The target was the single-stranded DNA-binding protein of Pseudomonas. The site lay mainly on its β-strands and adjoining loops, where aromatic and aliphatic side chains sat among charged ones.

The target sequence was: MSNVTIKVSITASCTYRSGTSGAGKPYTMAEAYAHLPGCDFPQKFSYYCRSEQEVLPTGDYEVPLKGEVKDGRVVFDLDPRQGRRVSSEIRQAPAAAPKAAGA

The starting design, a helical minibinder of 89 residues, was: SERERRIEELKNRVLDIAVEFIDILDDHGVSEDEIDRLINFFGFNVYTEIDPVEEEFRRVLGEGNDSSRRFLEKFEEVKRLVREIKALQ

A model of the two together, with the target as the first chain:
């Protein structure tokens, strides 16, 4: 009862954004959808990757939702990279987010 | 629509600030694993549970140092951006 997983979906519309920080560290931020209990619609969120190679392909994932209690509130951690892919669909490589200059 | 485009612009600015938090944490000596955890925590919670996000970063960075000062200045901008996003929705 202390361990909960939720469904995270990565669809073809999910993109990622990558670059180099001011101090020169590479970063990648990617999109995913969380299917929260009690919600009829998935919630889009961003997760951090150390590189583009960590961006998850399309599919459905079972992802641990880890909770802690702080001052009477439950706070959650969700990292899709710690999940397990459960989809049998053909995986697609993730797409970079379009930039304004690229239009 | 222009409203949807504005929301996207604001969210991109929030992500730009998250990238600055990577540098602040790294300069403070936070491990790469903890940086990963904190940035993921930010990305999942910032639009719905913004106060817990601030509290978690402050706990890691402590008080009375340059890293915490830089964080708090930028996090005030995050709060402003999130309020604008909510007002447009």
């Amino acid at each position: 009862m202390s361990n909960v997983t939720i469904k995270v979906s990565i669809t073809a519309s999910c993109t990622y954004r990558s670059g180099t920080s001011g101090a020169g560290k590479p970063y990648t931020m990617a999109e995913a959808y969380a299917h929260l209990p009690g919600c009829d619609f998935p919630q889009k969120f961003s997760y951090y990757c150390r590189s583009e190679q960590e961006v998850l392909p399309t599919g459905d994932y079972e992802v641990p939702l880890k909770g802690e209690v702080k001052d009477g509130r439950v706070v959650f951690d969700l990292d899709p990279r710690q999940g397990r892919r459960v989809s049998s669909e053909i995986r697609q490589a993730p797409a970079a987010a379009p930039k304004a200059a690229g239009a | 629509s222009e409203r949807e485009r504005r929301i996207e612009e604001l969210k991109n600015r929030v992500l730009d600030i998250a990238v600055e938090f990577i540098d602040i944490l790294d300069d403070h000596g936070v491990s790469e694993d903890e940086i990963d955890r904190l940035i993921n925590f930010f990305g999942f919670n910032v639009y719905t549970e913004i106060d817990p996000v601030e509290e978690e970063f402050r706990r890691v960075l402590g008080e009375g140092n340059d890293s915490s000062r830089r964080f708090l200045e930028k996090f005030e901008e995050v709060k402003r951006l999130v309020r604008e996003i909510k007002a447009l929705q």

All structures, and all gains, losses and neutral effects, were computed rather than measured. Each round altered the best design so far, termed the reference, and substitutions always denote binder residues.

All told, the first variant, Ile39Arg, was predicted to bind the target more weakly. In helix 2, isoleucine had rested against target Met29 and Tyr48. Arginine kept Tyr48 and hydrogen-bonded to the backbone of target Cys49, but binder Ile22 lost its own contact with Tyr48. A charged group may have suited this largely nonpolar patch poorly.

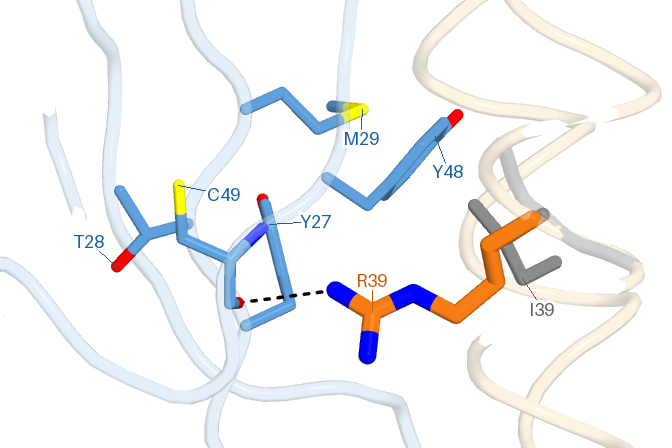
Ile39Arg near target Met29, Tyr48 and Cys49, with the old side chain gray, the new one orange and target residues blue. These views use one predicted model apiece and draw its polar contacts as dashes; the text goes by what most predictions agree on, which may be fewer bonds.

As I read the predictions, Phe44Arg in round two was a loss for binding. This helix 2 ring had lain against target Leu36, Phe45 and Leu78. Arginine gave up Leu36, and its new salt bridge to target Asp77 and hydrogen bond to the Leu78 backbone apparently could not replace the aromatic packing.

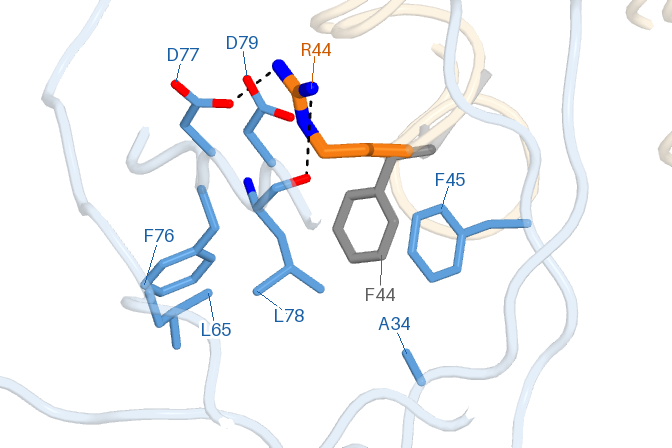
Phe44Arg with target Phe45, Asp77 and Leu78.

The Leu15Phe variant was expected to bind less tightly than the reference. Leucine, in helix 1, had touched target Arg17, while phenylalanine also reached Tyr27 and Met29. The added contacts did not explain the loss, although the ring may have fitted awkwardly.

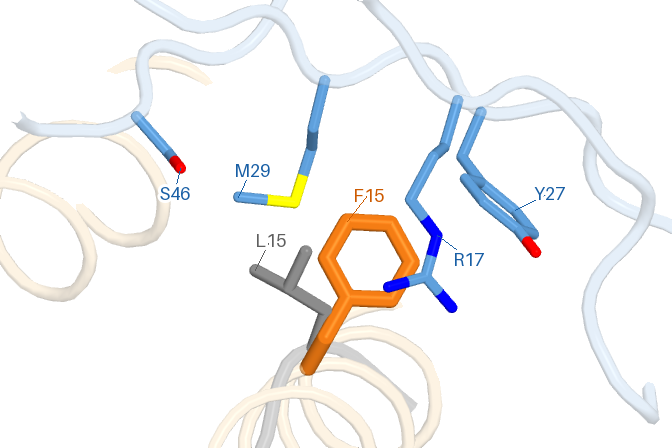
Leu15Phe with target Arg17, Tyr27 and Met29.

Overall, Glu32Leu + Phe44Leu was modelled as binding far more weakly. In helix 2, position 32 lost its salt bridge to target Lys25 and only grazed Arg50. Binder Leu44 retained target Phe45 and Leu78 but exchanged Leu36 for Asp77. This round alone could not apportion the loss.

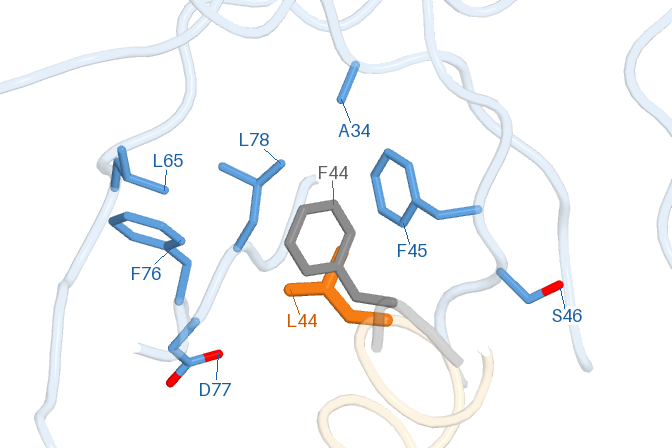
Phe44Leu, one of the pair, with target Phe45, Asp77 and Leu78.

Phe44Leu alone was, in my reading, a predicted loss for binding. Like arginine, leucine failed to reach target Leu36, suggesting that this hydrophobic patch needed the larger ring. The steeper fall in the preceding round implied a further cost for removing binder Glu32.

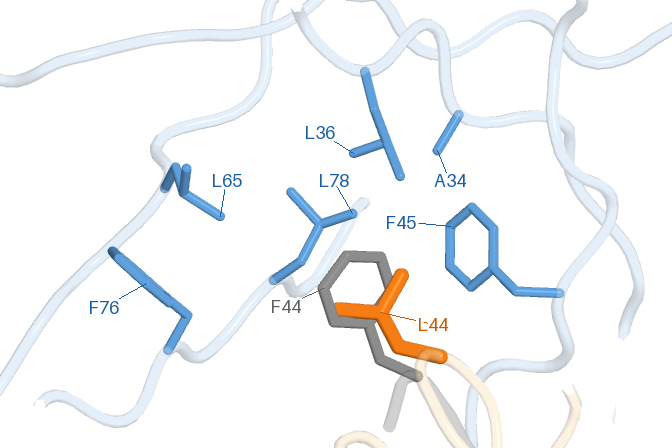
Phe44Leu with target Leu36, Phe45 and Leu78.

In round six, the Asn40Trp variant was computed to bind less tightly than the reference. Tryptophan preserved this helix 2 position's contacts with target Tyr47 and Tyr48, including the hydrogen bond to the Tyr48 backbone, and added Asp79 and Arg81. A bulky indole was perhaps a poor partner for those charged residues.

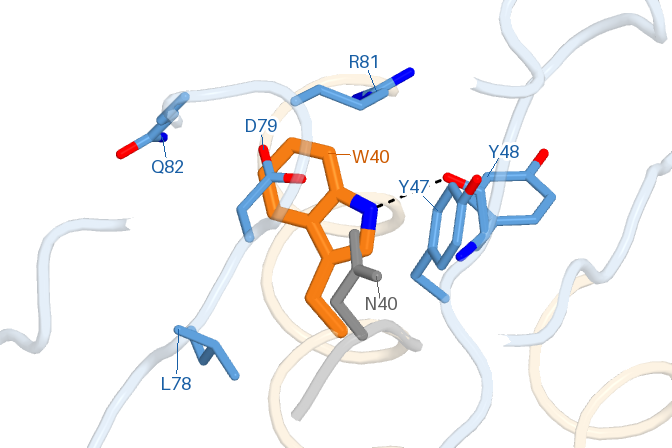
Asn40Trp with target Tyr47, Tyr48, Asp79 and Arg81.

On balance, the Ile39Val variant was predicted to bind no differently. Valine still met target Met29 and Tyr48, so the extra carbon of isoleucine seemed to add little. The substitution was not retained.

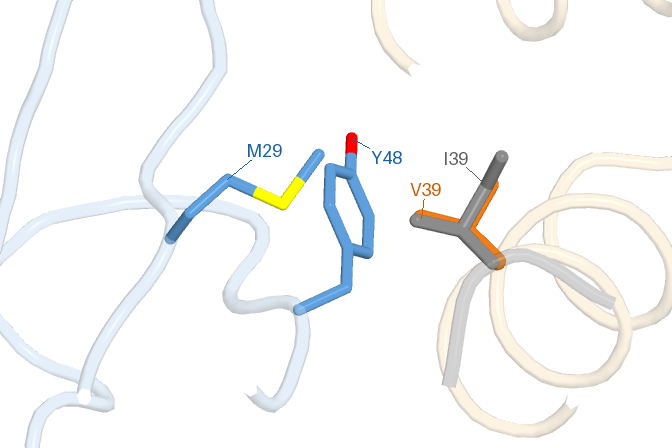
Ile39Val with target Met29 and Tyr48.

I took Phe41Trp + Glu55Lys to be neutral for predicted binding. In helix 2, position 41 kept target Val75 and traded Phe76 for Lys70 and Asp77. In helix 3, lysine turned a like-charge approach to target Asp71 into a salt bridge but lost the bridge to Arg73, which paired with binder Glu49 instead. These exchanges may have cancelled out.

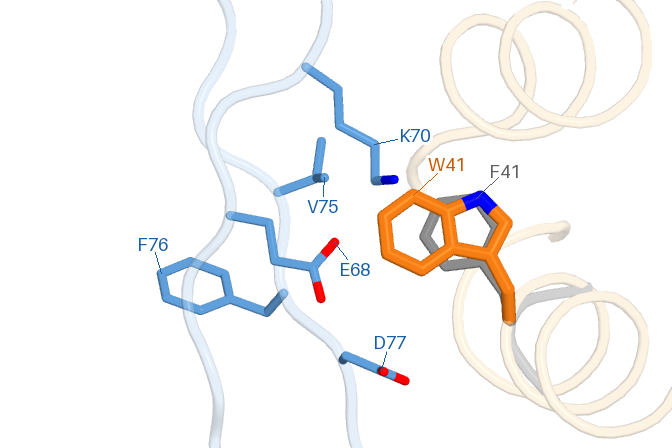
Phe41Trp with target Lys70, Val75, Phe76 and Asp77.

The Asp26Trp variant was expected to bind less tightly than the reference, which was still the starting design. A salt bridge from helix 1 to target Lys25 gave way to simple packing against that lysine. The cost may have come from placing so large a hydrophobic group at a polar position.

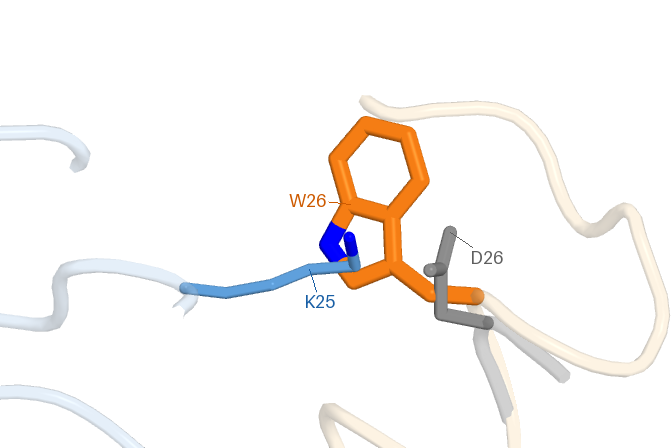
Asp26Trp beside target Lys25.

All told, the Ile39Met variant was predicted to bind more strongly, and it became the reference. Methionine kept target Tyr48 and released Met29, while binder Ile22 gained a contact with target Tyr27. A flexible, uncharged chain plausibly settled against the tyrosine better than branched isoleucine and valine or charged arginine.

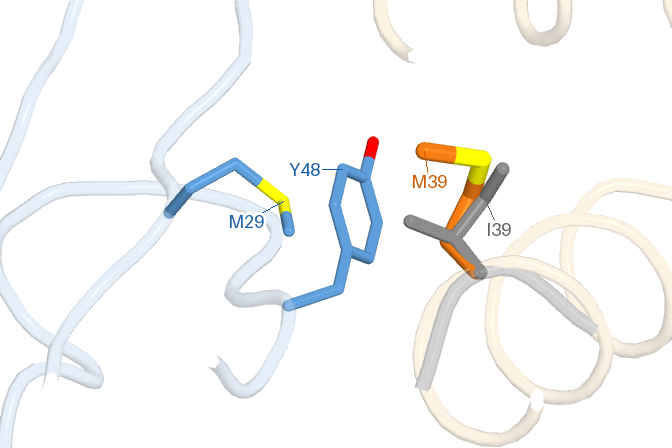
Ile39Met with target Met29 and Tyr48.

As I read the models, Gly43Ile + Glu55Arg left binding essentially unchanged, and neither was kept. Glycine in helix 2 had scarcely reached target Phe45 and Ser46, whereas isoleucine lay against Met29, Ser46 and Tyr48. Binder Arg55 formed a salt bridge with target Asp71, but binder Asp36 lost its packing against target Tyr48. The individual effects could not be separated.

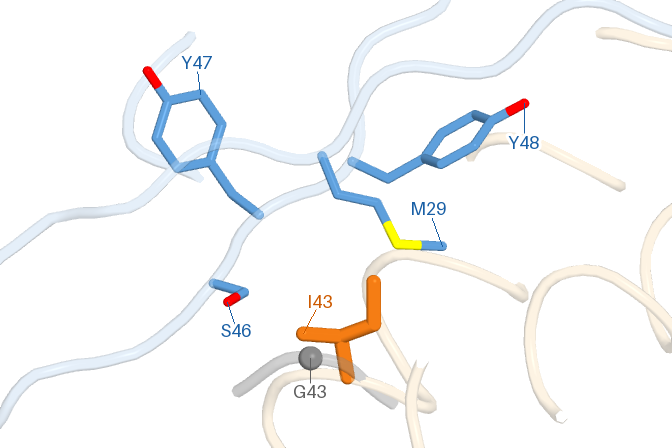
Gly43Ile with target Met29, Ser46 and Tyr48.

In round twelve, the Asn40Gln + Gly43Ile variant was computed to bind more tightly than the reference, and both substitutions were carried forward alongside Met39. Glutamine no longer packed against target Tyr48 but kept the hydrogen bond to its backbone, adding others to target Asp77 and the Leu78 backbone. Binder Ile43 again covered target Met29, Ser46 and Tyr48. The longer amide probably reached polar partners that asparagine could not, while isoleucine filled vacant space, although neither was tested alone.

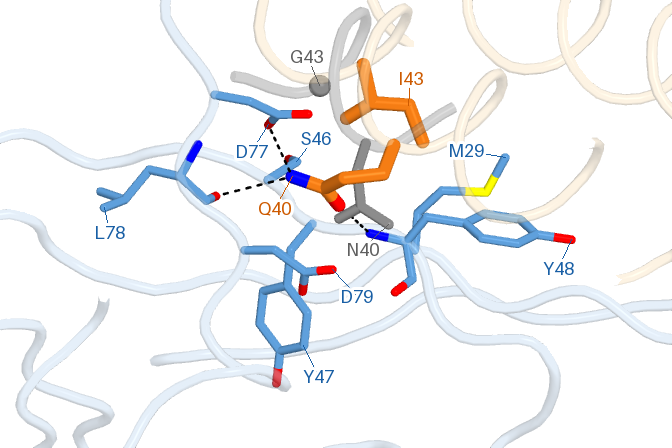
Asn40Gln + Gly43Ile with target Met29, Ser46, Tyr48, Asp77 and Leu78.

Overall, the Asn45Tyr variant was modelled as binding far more weakly. This helix 2 position kept its hydrogen bond to the backbone of target Phe76 and added packing there. However, binder Ile43 shifted from target Tyr48 to Tyr47, and binder Arg37 approached the like charge of target Lys70. The ring may have disturbed the seating of the helix.

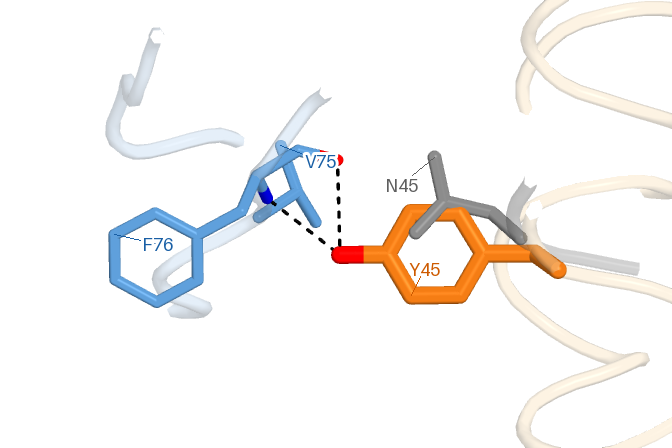
Asn45Tyr with target Val75 and Phe76.

Asp16Asn was, in my view, of no consequence for predicted binding. The salt bridge from helix 1 to target Arg17 became a hydrogen bond, and binder Asn12 lost its backbone hydrogen bond to that arginine. A neutral polar partner appeared sufficient.

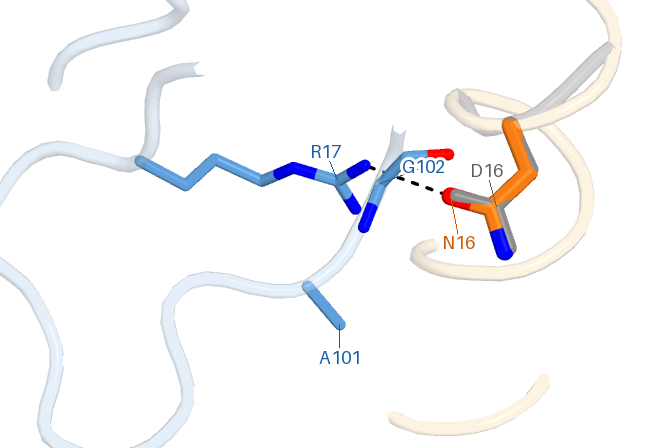
Asp16Asn beside target Arg17.

The Leu15Ala variant was expected to bind about as tightly as the reference. Alanine touched target Met29 in place of Arg17. Taken with the phenylalanine result, this suggested that the position tolerated shrinking better than enlargement.

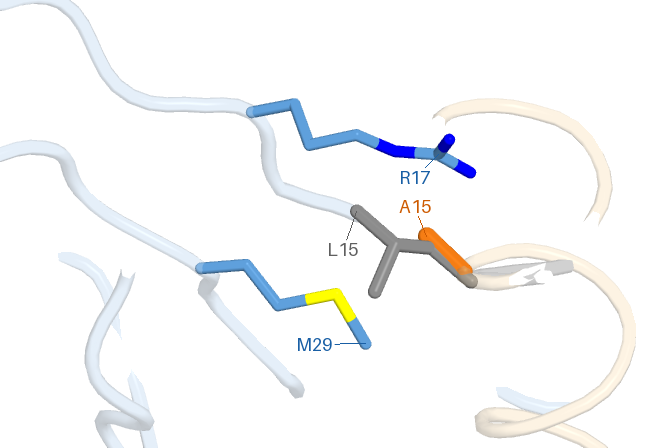
Leu15Ala with target Arg17 and Met29.

Taken together, Asp23Tyr + Asp36Tyr gave a variant predicted to bind far more weakly. In helix 1, Tyr23 lay against target Gly22 and Ala23 but lost the hydrogen bonds to their backbones and to Ser21. In helix 2, Tyr36 replaced salt bridges to target Arg50 and Arg81 with hydrogen bonds to Asp79 and Arg81. At least one compact carboxylate therefore seemed important, although the pair did not reveal which.

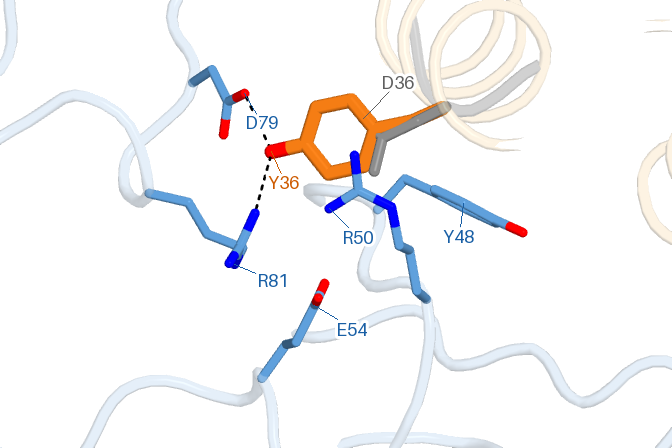
Asp36Tyr with target Tyr48, Arg50, Asp79 and Arg81.

I regarded Arg5Lys as neutral for computed binding. Neither side chain at this helix 1 position made a lasting contact with the target, which probably explained the result.

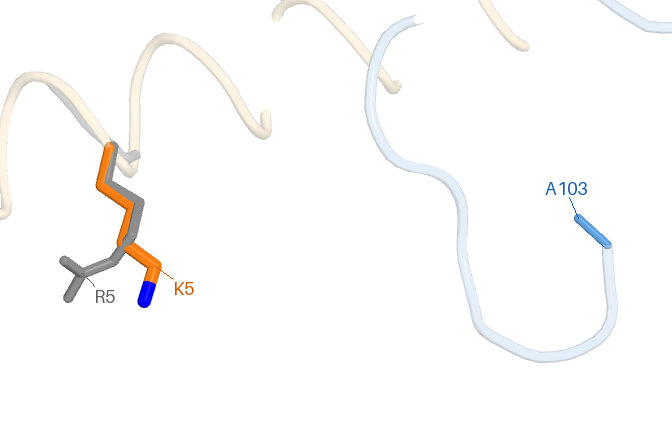
Arg5Lys with target Ala103.

The Asp26Ser variant was predicted to bind about as tightly as the reference. Serine still touched target Lys25 without forming the salt bridge, suggesting that the earlier tryptophan had suffered more from its bulk than from the missing charge.

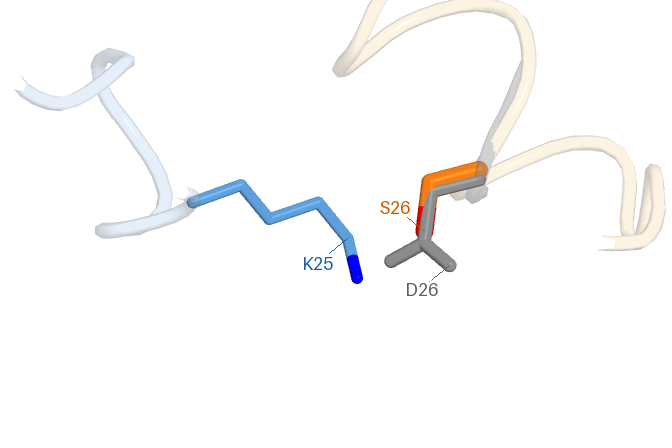
Asp26Ser beside target Lys25.

The best design overall was that of round twelve, carrying Ile39Met + Asn40Gln + Gly43Ile. It was predicted to bind far better than the starting design, and its interface was modelled with confidence.

Its sequence was: SERERRIEELKNRVLDIAVEFIDILDDHGVSEDEIDRLMQFFIFNVYTEIDPVEEEFRRVLGEGNDSSRRFLEKFEEVKRLVREIKALQ

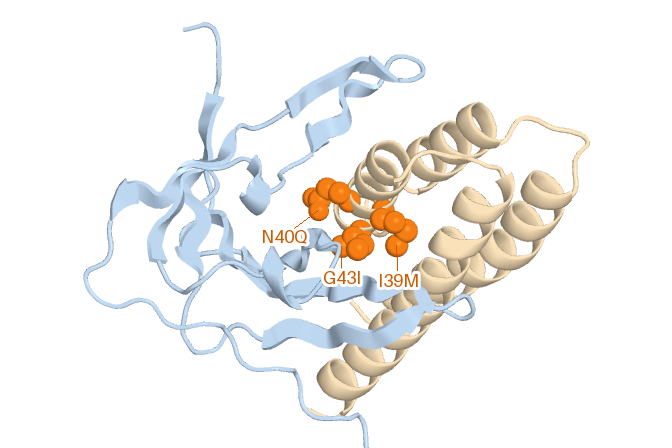
The final complex, with the target pale blue, the binder pale orange and the side chains of Ile39Met + Asn40Gln + Gly43Ile as orange spheres.

The predictions favored a binder anchored by helix 2 along the target's strands. They preferred a flexible, nonpolar methionine at position 39 against target Tyr48, and an aromatic phenylalanine at 44 against target Phe45 and Leu78. A hydrogen-bonding glutamine at 40 was favored together with a space-filling isoleucine at 43, as was a small amide at 45 beside the backbone of target Phe76. Around this core, the paired substitutions supported keeping acidic residues at binder positions 32, 23 and 36, which faced target Lys25, the Ser21 to Ala23 segment, and Arg50 and Arg81, respectively.

Charge at binder positions 16 and 26 appeared individually dispensable, and reversing it at 55 brought no predicted gain in either pair tested. The predictions disfavored arginine at 39 or 44, leucine at 44, and aromatic rings at 15, 26, 40 or 45, even where those rings touched more of the target.